# Substitutions in a minibinder against MraZ

The target was the transcriptional regulator MraZ from Rhodospirillales: MALFVSTFVNKVDRKGRVSVPAPFRAALSNQMPQGIVVFPSFTAAAIEGCGNDFLEQLATSTTAAFDLFSPEQDDLNTLIFSSSHQLAWDPEGRVMLPEEILAHANITEQAAFVGKGRTFQIWEPQALKSHTEEARKRALQNRPQIALRTPEVK

The starting design was a 69-residue minibinder: NADLRSIIRFLMNLLMYLEQKLRKVRRAREGGNSPEARAEEAKLRRMIRVLERMIRSLEQQQAEEEAQQ

Co-folded model of the target and the binder:
Amino acid sequence: MALFVSTFVNKVDRKGRVSVPAPFRAALSNQMPQGIVVFPSFTAAAIEGCGNDFLEQLATSTTAAFDLFSPEQDDLNTLIFSSSHQLAWDPEGRVMLPEEILAHANITEQAAFVGKGRTFQIWEPQALKSHTEEARKRALQNRPQIALRTPEVK
Amino acid sequence: NADLRSIIRFLMNLLMYLEQKLRKVRRAREGGNSPEARAEEAKLRRMIRVLERMIRSLEQQQAEEEAQQ
């Protein structure tokens, strides 16, 4: 199972090529084809990333759930999958980020790869910094309730 | 299982996104009652219902798998 940890910042060239961090490539080494899957985040100006195994499981879960021919299922499948890009890396470990992806995340010169466990994200570095600062502020505002979120183990 | 939790989290984020879009469409309708806005609201409501059923089904599957361990 692929596991993505840590944050890496890599340069993006004029064609949109960027190195996928070596630890992320290692986590995906047993999957076919060799590469990453990316799609625009629903909640941020950032890119969601994963391996083919996550994409396949997502497809299986959404296809098996309900009527394959309903217009609502078709609309959800389109929303989920039509903006997904399977990007093979070259021998040097680089992928070509599509224009749609670069535009969504406002990426021009650098990309930050952020591990999230079974998935990762790709951010413009200053946007990531701002996002992290906002998340820290929310955590500090909620600090008095942290001790109540760890229930006793039976 | 860990894989199922990640799928559920993904679908919950999508649900939040659709609910936000629905709120925006509903506010736009307060200024008028166009057929296009009515159709978009109805479409979003149907998609949300399907997505809620997907999530509920997967949560039940997850609970069943945990009970067997």

The site was largely hydrophobic. Binder helix 1 lay against target F39, F42, F54, L58 and I80, while helix 2 covered target A65, F66, L76 and L79. Salt bridges joined binder D3 to target R118 and binder R46 to target E72.

All structures and effects described here were predicted rather than measured, and real binding may differ. Each mutant was built on the baseline, the best design up to that point.

## L to M at position 4, L to H at position 18, L to R at position 58

Binder L4 grazed target Q57, L18 grazed target L76 and L79, and binder L58 rested on target S61. For this mutant, predicted binding was lower, and the baseline stayed.

M4 had no stable contact, and binder L14, K43 and V50 lost packing against target I80, D75 and L76, respectively. The interface may have loosened broadly, though no single substitution could be blamed.

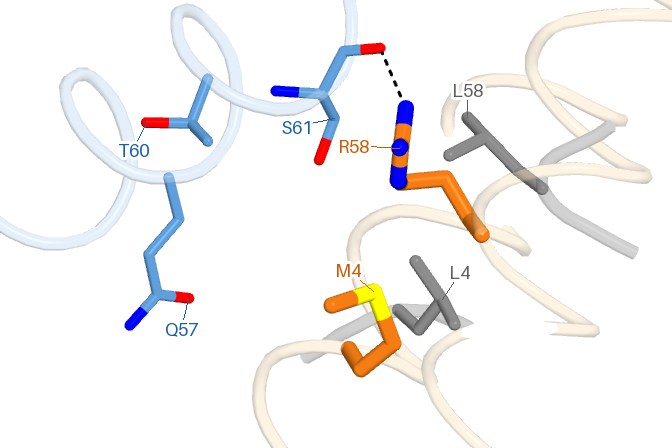
L to R at position 58 and L to M at position 4, with old side chains gray, new ones orange, and target Q57, T60 and S61 blue. Throughout, dashed lines are the polar contacts of just the one model drawn; the discussion ignores those that don't recur across predictions.

## S to A at position 6, I to Q at position 7, L to F at position 11

Binder S6 brushed target F54 and R118, I7 lay against target F54, Q57 and L58, and L11 skimmed target L58, T62 and I80. Modelled with the target, the mutant seemed a stronger binder and became the baseline.

A6 settled onto target F54 and R118, Q7 added a hydrogen bond to target S61, and F11 pressed on target L58, S61 and T62. Closer packing and the polar bond may both have helped.

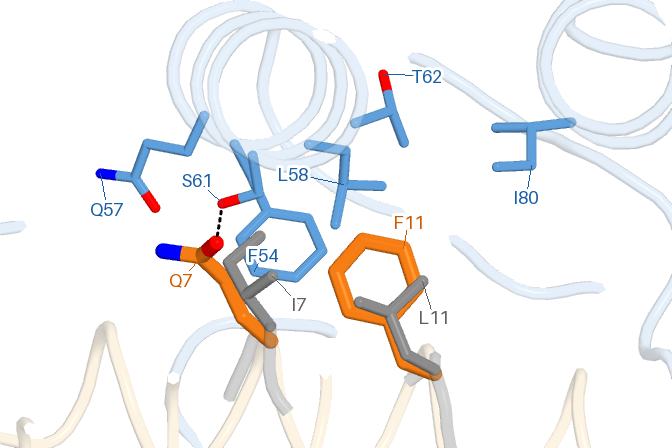
I to Q at position 7 and L to F at position 11, with target F54, Q57, L58, S61 and T62.

## A to L at position 2, L to A at position 14

Binder A2 just reached target R118, while L14 met target F42, L79 and I80. The modelled complex suggested tighter binding, and both substitutions were carried forward.

L2 found target M1, A14 retained only target F42, and binder F11 gained target I80. The smaller residue may have let the helix settle, but its effect was not separated from that of L2.

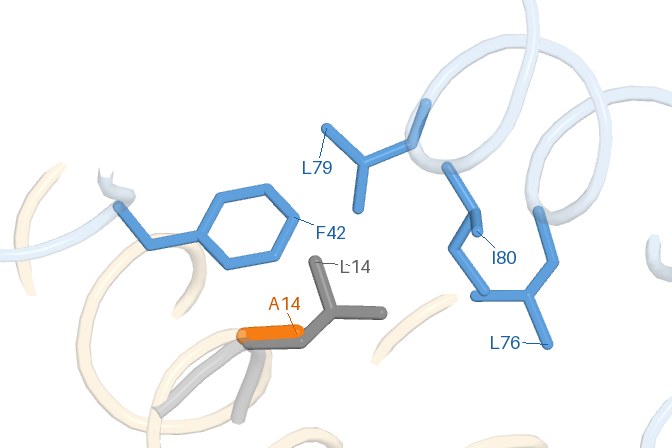
L to A at position 14, with target F42, L76, L79 and I80.

## A to F at position 14

Binder A14 touched target F42. With phenylalanine, expected binding was lower, so alanine stayed.

F14 reached target F42, L76, L79 and I80, but binder F11, N13 and Y17 lost their hold on target I80, F42 and L79, respectively. The ring probably gained contacts at its neighbours' expense.

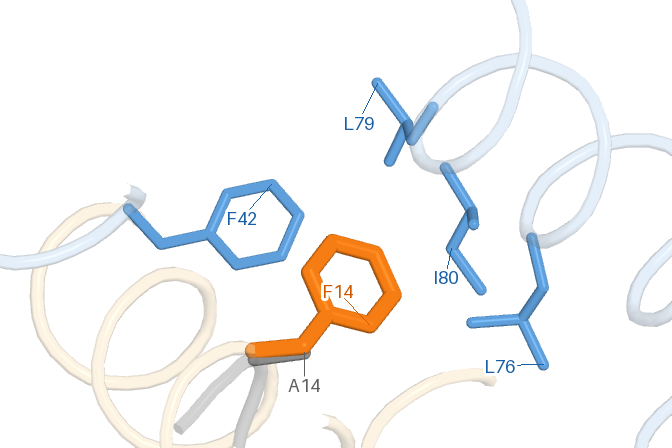
A to F at position 14, with target F42, L76, L79 and I80.

## L to W at position 51, M to N at position 54

Binder L51 sat on target L76, and M54 on target T62, A65, F66 and L76. The modelled mutant seemed a far weaker binder and was dropped.

It could not be placed reliably on the target, leaving no contacts to interpret. Excess bulk or a polar amide on this hydrophobic patch might have been responsible.

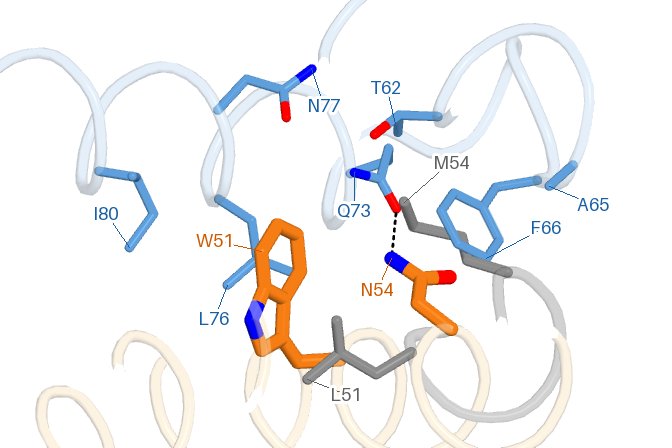
M to N at position 54 and L to W at position 51, with target T62, A65, F66 and L76.

## D to S at position 3, N to Q at position 13

Binder D3 hydrogen-bonded to target Q57 and paired with target R118, while N13 touched target F42 and T43. The model suggested looser binding, and the baseline stood.

S3 kept the hydrogen bond but, being uncharged, lost the salt bridge, and Q13 left target F42. Either loss could have mattered.

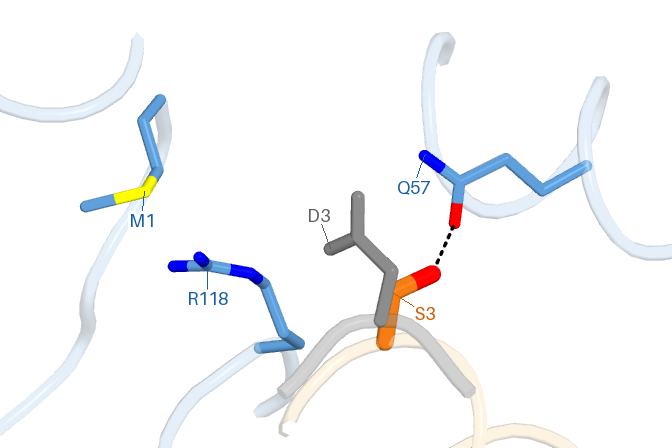
D to S at position 3, with target M1, Q57 and R118.

## Q to L at position 7

Binder Q7 lay against target F54, Q57 and L58 and hydrogen-bonded to target S61. For leucine, predicted binding was lower, so glutamine remained.

L7 had the same packing partners but no amide to bond with target S61, suggesting that this polar link was valuable.

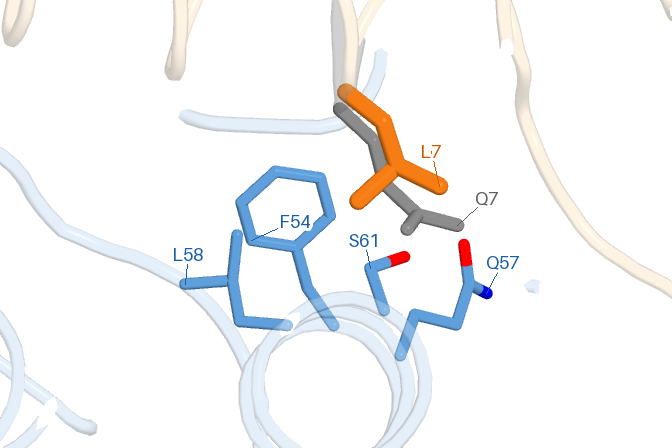
Q to L at position 7, with target F54, Q57, L58 and S61.

## Q to L at position 7, V to L at position 50, R to K at position 53

Binder Q7 bonded to target S61, V50 touched target F66 and E72, and R53 leaned on target F66. In the model, this mutant appeared to bind more weakly and was set aside.

L50 kept valine's partners, K53 made no lasting contact, and L7 again lacked the hydrogen bond, which alone might have explained the decline.

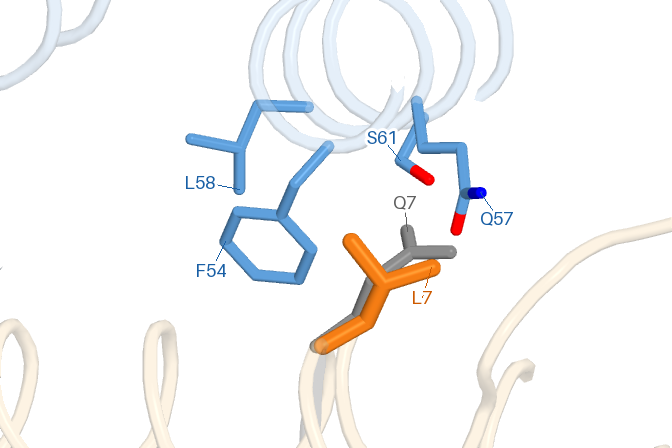
Q to L at position 7 in the triple mutant, with target F54, Q57, L58 and S61.

## V to D at position 50

Binder V50 touched target F66 and E72. The modelled complex suggested essentially unchanged binding, and the baseline kept valine.

D50 held both contacts despite bringing a negative charge near target E72, perhaps because this position was partly exposed to water.

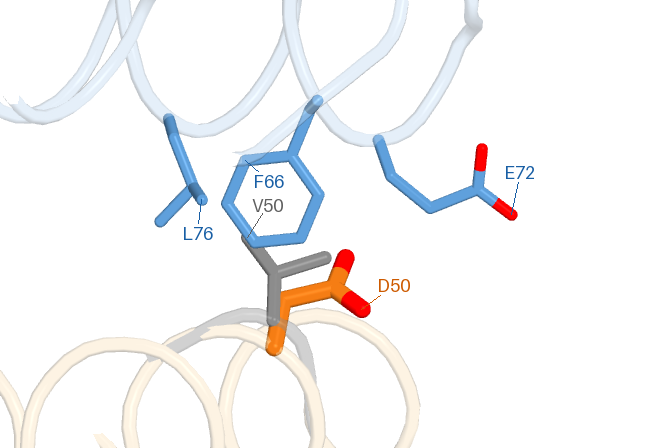
V to D at position 50, with target F66, E72 and L76.

## A to V at position 6

Binder A6 nestled against target F54 and R118. For valine, computed binding was lower, and alanine was retained.

V6 met the same residues, but binder L2 lost target M1. The branched side chain may have nudged the start of the helix away.

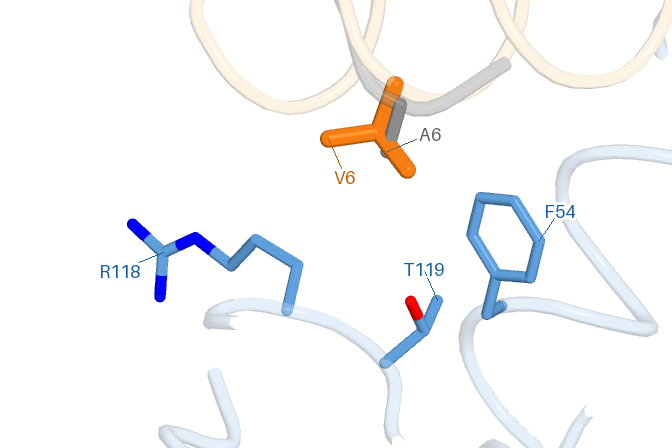
A to V at position 6, with target F54, R118 and T119.

## Y to L at position 17, K to R at position 43

Binder Y17 spanned target F42 and L79, and K43 touched target D75. The modelled mutant seemed a weaker binder and was not kept.

R43 gained a salt bridge to target D75, but L17 no longer reached target L79, and binder F11 lost target T62. The lost packing possibly outweighed the new charge pair.

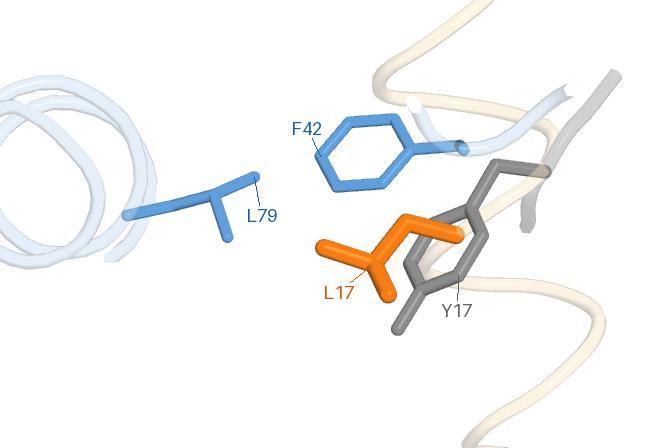
Y to L at position 17, with target F42 and L79.

## A to F at position 6, K to R at position 43, L to G at position 51

Binder A6 met target F54 and R118, K43 met target D75, and L51 met target L76. The model suggested much looser binding, so the baseline held.

The binder shifted, with F6 against target F39, E48, C50, F54 and T119. R43 lost steady contact, G51 only grazed target L79, and binder F10 left target F42. Crowding at position 6 and the missing side chain at 51 were both plausible causes.

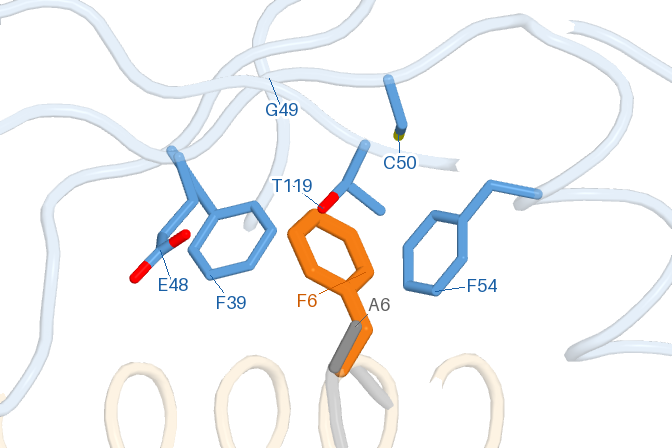
A to F at position 6, with the old binder laid onto the new pose beside target F39, E48, C50, F54 and T119.

## Q to F at position 7, L to F at position 51

Binder Q7 engaged target F54, Q57, L58 and S61, while L51 rested on target L76. For this pair, predicted binding was far lower, and neither was kept.

No trustworthy placement emerged, so contacts could not explain the result. Either ring may have been too bulky.

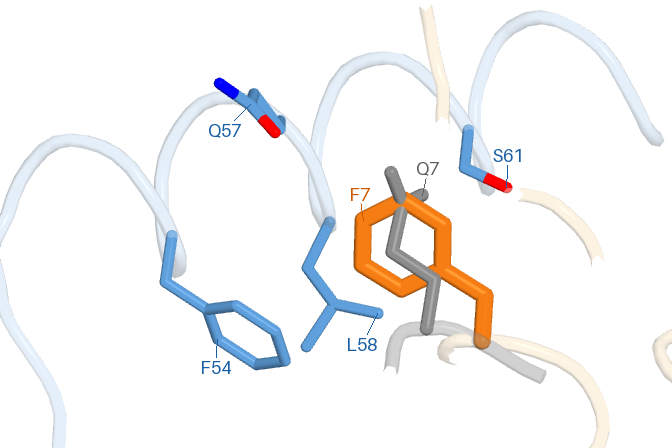
Q to F at position 7, with target F54, Q57, L58 and S61.

## N to I at position 13

Binder N13 touched target F42 and T43. Modelled in the complex, the isoleucine mutant seemed a far weaker binder, and asparagine stayed.

I13 kept only target F42, whereas the earlier glutamine had kept only target T43. Asparagine may have been the best fit for both, although this small contact change hardly explained so large a drop.

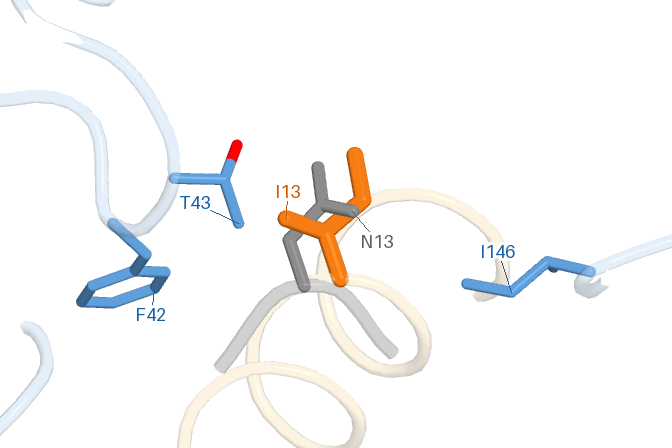
N to I at position 13, with target F42, T43 and I146.

## Q to W at position 7, V to Y at position 50

Binder Q7 engaged target F54, Q57, L58 and S61, and V50 touched target F66 and E72. The modelled complex pointed to looser binding, leaving the baseline unchanged.

Y50 hydrogen-bonded to target Q73, but the binder moved: W7 lost target Q57 and S61, and binder D3 also left target Q57. The large rings probably forced a less favorable placement.

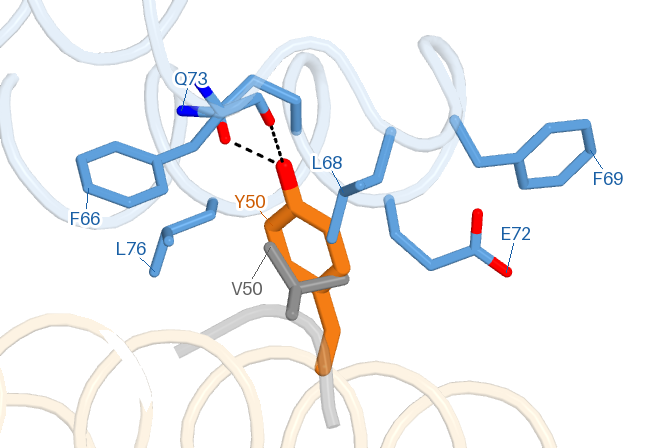
V to Y at position 50, with target F66, E72, Q73 and L76.

## M to I at position 54

Binder M54 reached target T62, A65, F66 and L76. For isoleucine, predicted binding was higher, and this mutant became the baseline.

I54 touched only target A65, and binder F11 lost target T62, so contacts did not explain the gain. A less flexible side chain might have cost less to fix in place.

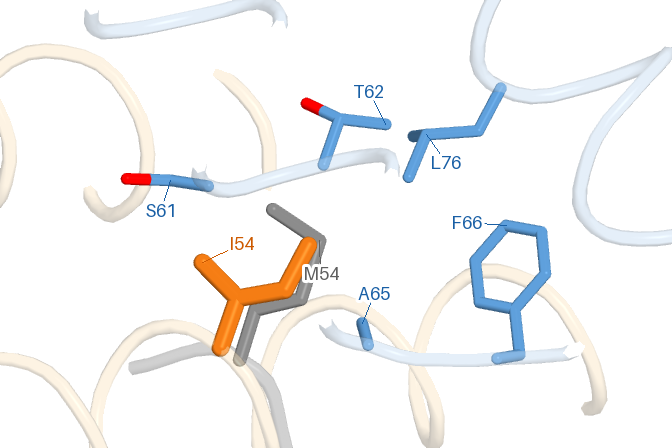
M to I at position 54, with target T62, A65, F66 and L76.

## The resulting design

The best design carried L2, A6, Q7, F11, A14 and I54. It had a confidently modelled interface and was predicted to bind far better than the start.

Its sequence was: NLDLRAQIRFFMNALMYLEQKLRKVRRAREGGNSPEARAEEAKLRRMIRVLERIIRSLEQQQAEEEAQQ

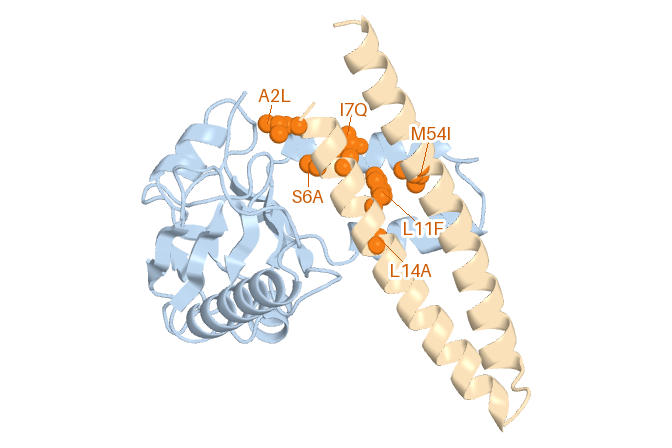
The whole final complex, with the target pale blue, the binder pale orange and the substituted side chains as orange spheres.

## What this target wants from a binder

On binder helix 1, the predictions favored aromatic F10, F11 and Y17 over the hydrophobic surface formed by target F39, F42, L58, L79 and I80, with small alanines at positions 6 and 14 and L2 against target M1. They also favored specific polar residues: Q7 bonding to target S61, N13 spanning target F42 and T43, and probably D3 pairing with target R118.

On helix 2, the favored design placed hydrophobic M47 and L51 against target L76 and I54 against target A65, with basic K43 and R46 beside target D75 and E72. Position 50 tolerated valine or aspartate.

The predictions argued against enlarging binder positions 6 and 14 or making 7 and 13 hydrophobic. Aromatics or glycine at position 51 also looked risky, although they appeared only alongside other substitutions. Extra contacts at one position were no guarantee of better predicted binding when neighbouring residues lost theirs.